Engineer: How does an antibody grip a site made mostly of loops and crowded with arginine and lysine? Those side chains have positive tips that are costly to take out of water, on long stems that can be packed against. The target is a TNase-like domain-containing protein from Rhodobacterales.

Its sequence is: MYLIDGDTADVGNDRFRLVGYDTPETYKPRCRYEKALGDEATRRARQLVREAGTVEFIVLPGRDKYGRGLARIFLHGHDLGSILISEGLARPYRGGRRQSWCG

The starting Fv, numbered sequentially along each chain, is: VH: QVQLVQSGAEVKKPGASVKVSCKGSGYTFTDAAMHWVRQAPGQRLEWIGEINSDSGEARYNQKFKGRVTLTVDISASTAYMELSSLRSEDTAVYYCAREDEYTGLVDIWGQGTLVTVSS VL: DVVMTQSPLSLPVTPGEPASISCRSSQSYDPDTLDGALNWYLQKPGQSPQLLIYGVSYRFSGVPDRFSGSGSGTDFTLKISRVEAEDVGVYYCMQDSDESITFGQGTKVEIK

Analyst: The starting design meets those charges with carboxylates: VH D54 and E101 pair with target R94, VH E50 with target R97, and VL D96 with target K65 and R97. Every structure and outcome here is computed, and none comes from a measurement.

Engineer: The first round changes H to Y at VH position 35, in CDR-H1. What happens?

Analyst: It is predicted to diminish binding. The histidine only grazes target R97, and the tyrosine makes no lasting contact with the target. The larger ring may fit poorly, though so small a contact change explains little. The starting design remains the parent sequence.

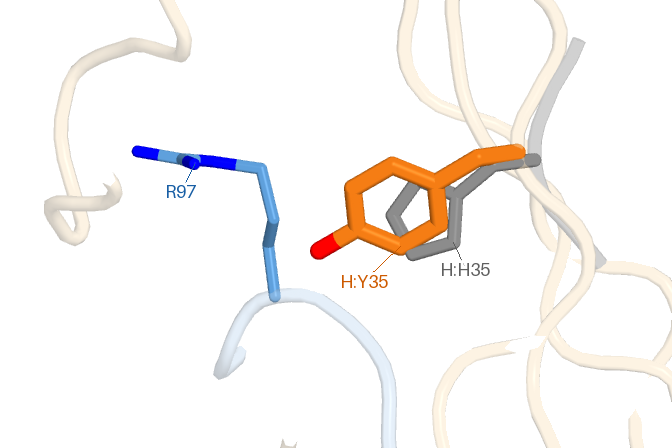
H to Y at VH position 35 beside target R97, with the old side chain gray, the new one orange and the target blue. Here and below, any dashes link polar atoms that lie close in one sampled model; a bond that most other predictions lack is treated as absent in the text.

Engineer: What about E to D at VH position 50, T to E at VH position 103 and G to E at VL position 36?

Analyst: Together they are predicted to diminish binding, so they are dropped. VH E50, in CDR-H2, lies against target G96 and R97, forming a salt bridge to R97 and a hydrogen bond to its backbone. Aspartate, one carbon shorter, hardly reaches either residue. The other two positions keep their contacts, so lost reach is the likeliest cause, although it isn't isolated.

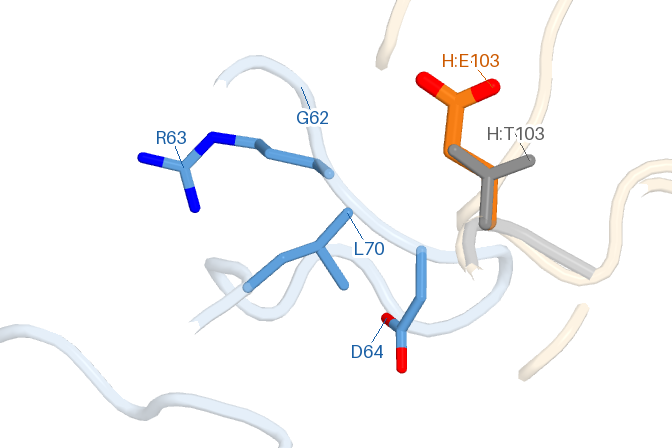
T to E at VH position 103, with target G62, R63, D64 and L70.

Engineer: And Y to F at VL position 58, in CDR-L2?

Analyst: Predicted binding is about the same, and the parent sequence keeps tyrosine. Either ring rests against target R63 and G67, which suggests that the hydroxyl adds little.

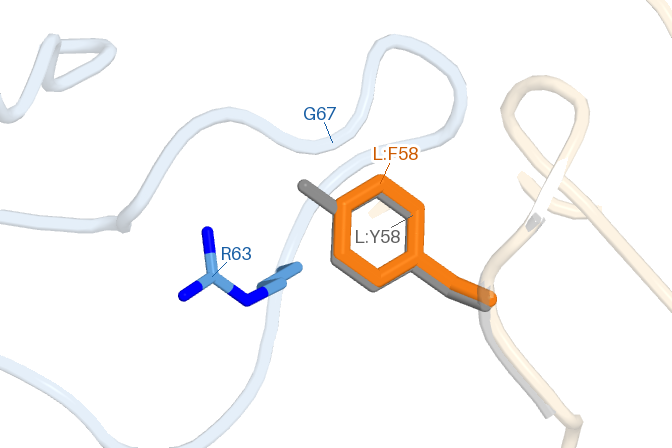
Y to F at VL position 58, with target R63 and G67.

Engineer: How does L to M at VL position 34, in CDR-L1, fare?

Analyst: It leaves predicted binding essentially unchanged, so leucine stays. Methionine is similarly hydrophobic and covers the same target residues, Y66 and R68. Neighbouring VL T33 gains contact with target K28, to no evident benefit.

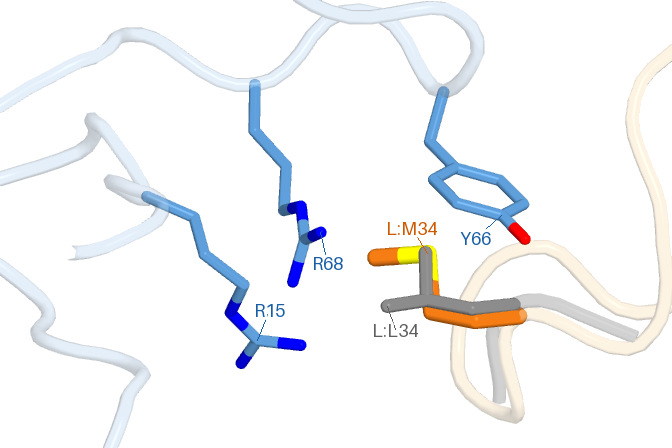
L to M at VL position 34, with target R15, Y66 and R68.

Engineer: Next come T to D at VH position 30 and Y to M at VH position 102.

Analyst: The pair has no clear effect on predicted binding and isn't kept. In CDR-H1, position 30 only brushes target R94 either way, so the added charge finds no salt bridge. In CDR-H3, methionine keeps the tyrosine's contacts with target V19 and L60 and adds L70. Touching more of that hydrophobic patch seems to offer little.

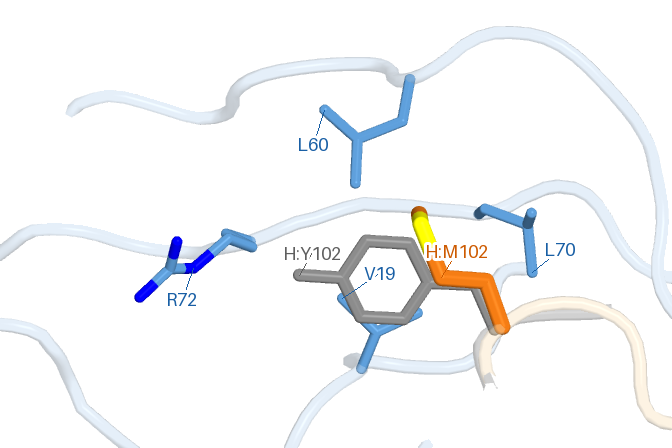
Y to M at VH position 102, with target V19, L60, L70 and R72.

Engineer: What does G to E at VH position 104, in CDR-H3, do?

Analyst: This mutation is predicted to boost binding and enters the parent sequence. Glycine scarcely meets target K65. Glutamate lies against target K65 and Y93, forms salt bridges with K65 and R98, and hydrogen-bonds to Y93. VH N52 also gains a hydrogen bond to the backbone of target G95.

There are costs: the new carboxylate sits near target D64, a like charge, VH E50 stops packing against target R97, and VL E99 loses its salt bridge to target R30. Filling the space with a long polar side chain apparently outweighs them.

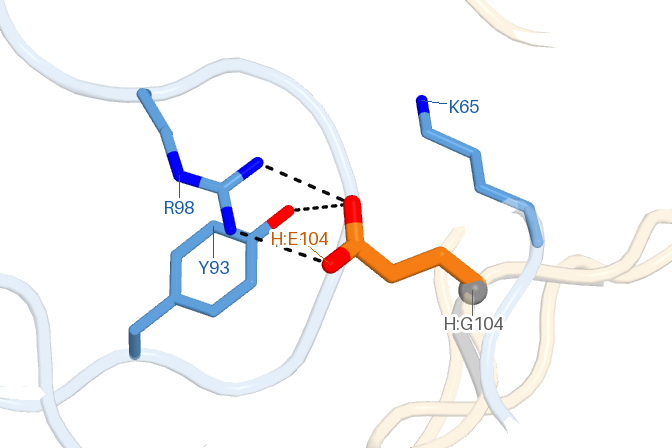
G to E at VH position 104, with target K65, Y93 and R98.

Engineer: The next round is all in VL: D to N at position 32, D to G at position 35 and Y to R at position 54.

Analyst: The set is predicted to diminish binding and is discarded. In CDR-L1, position 32 trades a salt bridge with target R15 for a hydrogen bond, and position 35 gives up its salt bridge with target K28. At framework position 54, tyrosine lies against target R63 and D64. Arginine instead meets R63 and K65 and hydrogen-bonds to the R63 backbone. Each mutation makes the binder less negative against a positive site, a plausible cause, but their shares can't be separated.

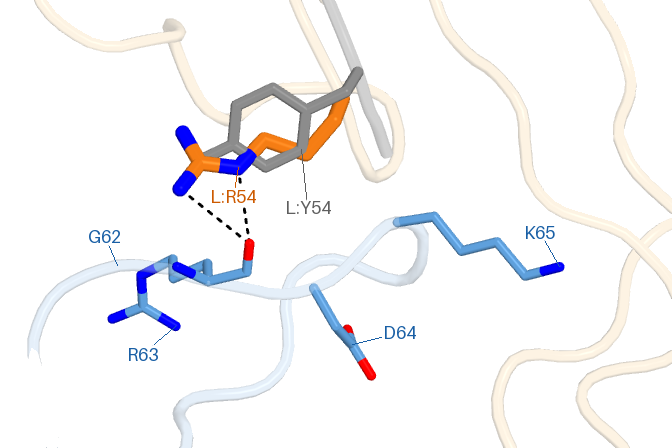
Y to R at VL position 54, with target G62, R63, D64 and K65.

Engineer: Now a round in VH: A to P at position 32, A to V at position 33 and Y to D at position 102.

Analyst: These are predicted to boost binding, and all three join the parent sequence. The two CDR-H1 alanines hardly reach the target, whereas proline settles against target R94 and valine against G95 and G96. Glycines leave their backbone exposed, so a slightly larger nonpolar group can fit closely. Nearby, VH T30 gains a backbone hydrogen bond to target R94 and VH E50 regains its packing against target R97, while VH D31 loses its salt bridge to R94.

Aspartate at VH position 102 still touches target V19 but loses L60 and a hydrogen bond to R72. The closer CDR-H1 fit is an appealing explanation, though no single mutation can take the credit.

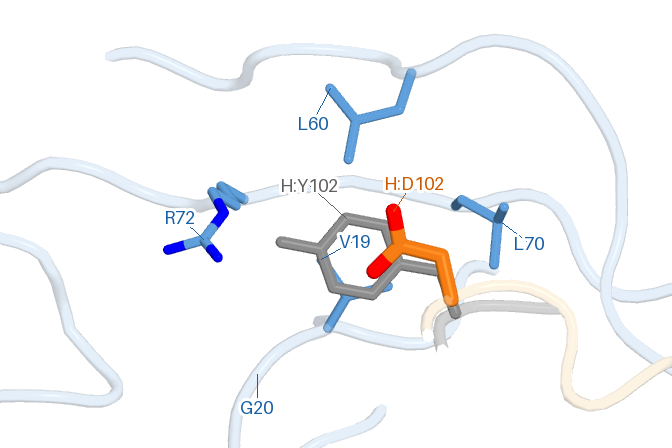
Y to D at VH position 102, with target V19, G20, L60, L70 and R72.

Engineer: What follows from E to Q at VH position 104 with G to Y at VL position 36?

Analyst: A predicted boost to binding, so both are carried forward. Glutamine loses the salt bridges to target K65 and R98 and the hydrogen bond to Y93. It still lies against K65 and Y93, adds G95, and removes the like charge beside target D64. The CDR-L1 tyrosine only skims target Y66, as glycine does, and VH D102 loses contact with target V19. The contacts don't settle which mutation helps.

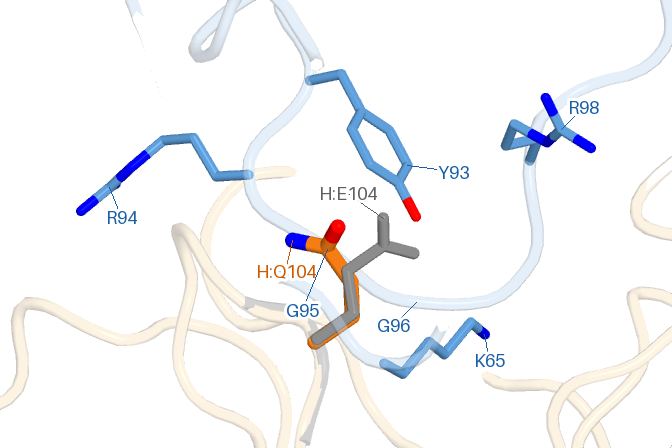
E to Q at VH position 104, with target K65, Y93, R94, G95, G96 and R98.

Engineer: How about Y to L at VL position 58 and D to G at VL position 98?

Analyst: They are predicted to diminish binding greatly, and the parent sequence stands. VL D98, in CDR-L3, packs and pairs with target R98, which glycine cannot do. The binder shifts on the target: VL position 58 moves from target R63 and G67 to D14 and R15, and VH E50 loses its packing and its salt bridge to target R97. Removing a flat ring and a charge pair together may leave the original orientation poorly anchored.

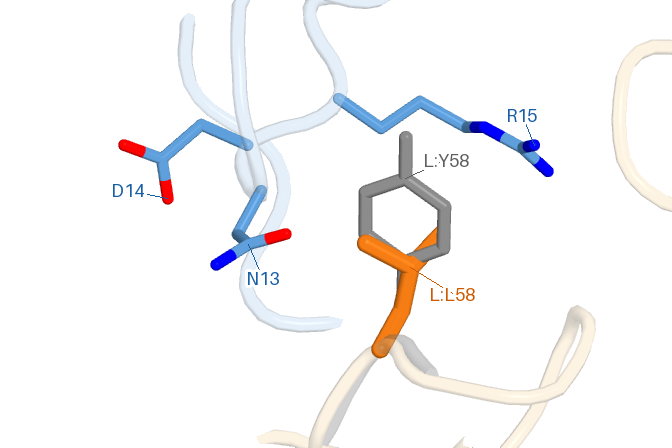
Y to L at VL position 58, with the old binder laid onto the new pose beside target N13, D14 and R15.

Engineer: Take T to I at VH position 103, L to H at VL position 34 and Y to R at VL position 54.

Analyst: Predicted binding diminishes sharply, so none is kept. Isoleucine preserves the threonine's contact with target R63 and its backbone hydrogen bond to K65. Histidine holds target Y66 but loses R68, which leucine and methionine both reach. Arginine again brings positive charge against target R63 and K65, and VH Q104 loses contact with target K65 and G95. That arginine appears in two unfavorable rounds, making it a suspect, but both include other mutations.

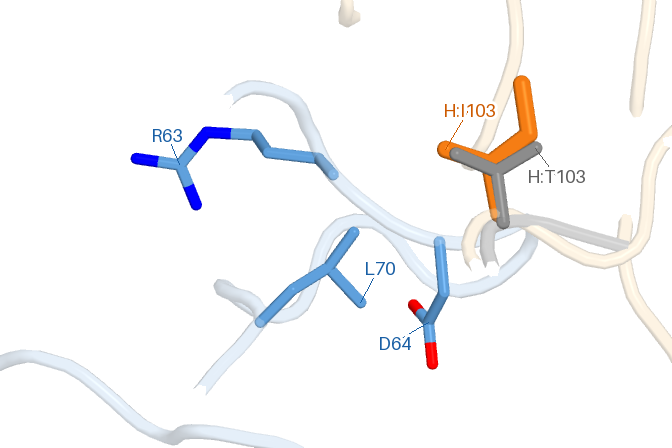
T to I at VH position 103, with target R63, D64 and L70.

Engineer: And T to Q at VL position 33, in CDR-L1?

Analyst: Binding is predicted to stay roughly level, and threonine remains. It touches target Y27 and K28, while glutamine touches only K28, so the Y27 contact appears dispensable.

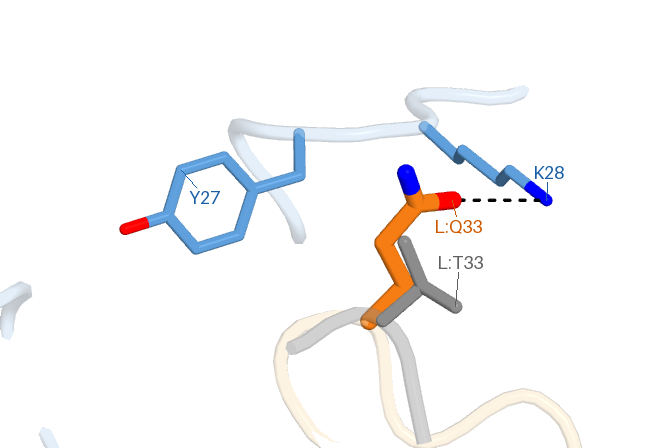
T to Q at VL position 33, with target Y27 and K28.

Engineer: What about T to F at VH position 103 with A to D at VL position 37?

Analyst: The pair is predicted to diminish binding severely and is dropped. The variant has no reliable placement on the target, so its contacts can't be read. In the parent sequence, VH T103 bonds backbone to backbone with target K65, and VL A37, in CDR-L1, sits against K65 and Y66. A bulky ring or a buried carboxylate could disrupt that fit, but this is conjecture.

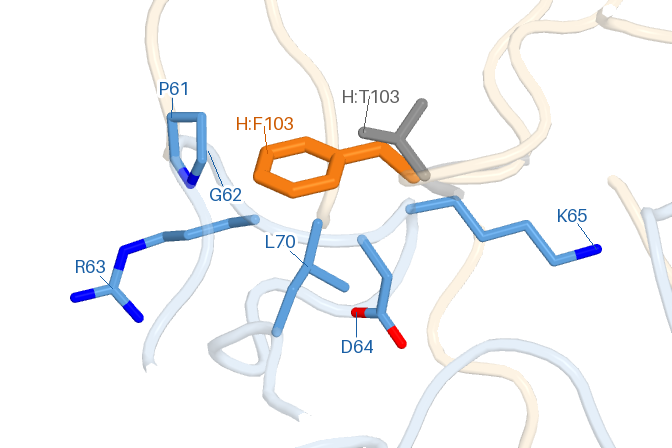
T to F at VH position 103, with the variant laid onto the earlier design's pose beside target P61 through K65 and L70.

Engineer: Next are Q to E at VH position 104 and V to I at VL position 56.

Analyst: Little changes in predicted binding, so the parent sequence holds. Neither residue at the CDR-L2 position keeps contact with the target. Glutamate recovers its salt bridges to target K65 and R98 and its hydrogen bond to Y93, but again sits near D64, and VL D98 loses its own salt bridge to R98. These effects may cancel. That hints that VL Y36 matters to the earlier gain, though its contacts don't show how.

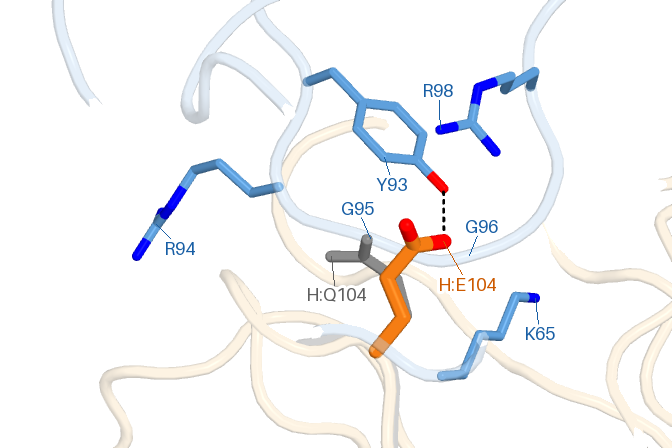
Q to E at VH position 104, with target K65, Y93, R94, G95, G96 and R98.

Engineer: What happens with T to Q at VH position 103, D to K at VL position 35 and D to Y at VL position 98?

Analyst: That combination is predicted to diminish binding and is set aside. Glutamine keeps the threonine's contacts and adds a hydrogen bond to the backbone of target R63. Tyrosine still lies against target R98 but can't form the salt bridge. VL position 35 has no stable contact before or after, yet lysine reverses its charge. A poorer electrostatic match is a reasonable inference.

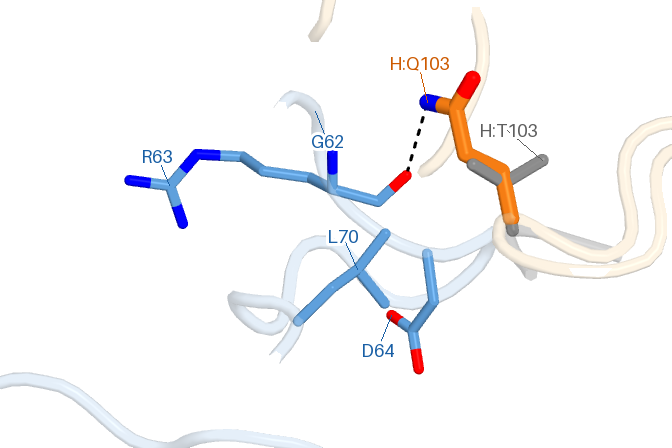
T to Q at VH position 103, with target G62, R63, D64 and L70.

Engineer: Which design comes out best overall?

Analyst: The one carrying VH P32, V33, D102 and Q104 with VL Y36. Together these mutations are predicted to boost binding greatly over the start.

Its sequence is: VH: QVQLVQSGAEVKKPGASVKVSCKGSGYTFTDPVMHWVRQAPGQRLEWIGEINSDSGEARYNQKFKGRVTLTVDISASTAYMELSSLRSEDTAVYYCAREDEDTQLVDIWGQGTLVTVSS VL: DVVMTQSPLSLPVTPGEPASISCRSSQSYDPDTLDYALNWYLQKPGQSPQLLIYGVSYRFSGVPDRFSGSGSGTDFTLKISRVEAEDVGVYYCMQDSDESITFGQGTKVEIK

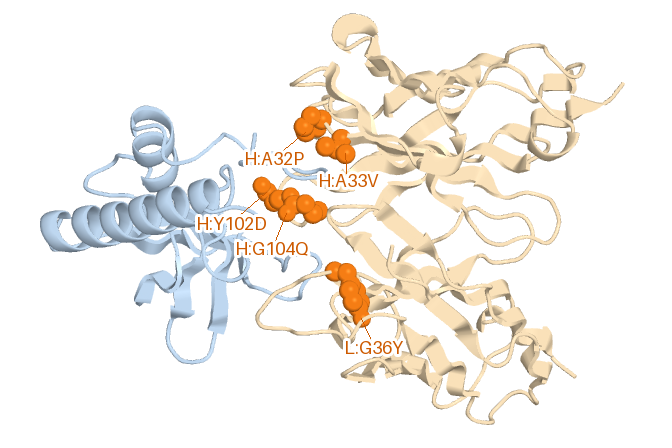
The final complex, with the target pale blue, the binder pale orange and side chains that differ from the start as orange spheres.

Engineer: So what does this target want from a binder?

Analyst: The predictions favor a hold on two target loops. Along Y93 to Q99, they favor carboxylates that reach the arginines: VH D54 and E101 for R94, VH E50 and VL D96 for R97, and VL D98 for R98. Compact nonpolar residues at VH positions 32 and 33 fit against target R94 to G96. Along R63 to R68, they favor backbone hydrogen bonds to K65 from VH T103 and VL G55, with an aromatic ring at VL position 58 and leucine or methionine at VL position 34. Between the loops, VH position 104 does well with glutamate or glutamine, so reach seems to matter more there than charge.

The predictions disfavor tyrosine at VH position 35. On evidence from combined mutations, they also argue against shortening VH E50, removing the acid at VL position 98, adding positive charge at VL position 35 or 54, and pairing a bulky VH position 103 with a charged VL position 37. Extra negative charge is no guarantee of a gain, even on this positive site: the clearest predicted benefit comes where a new side chain also packs and finds partners.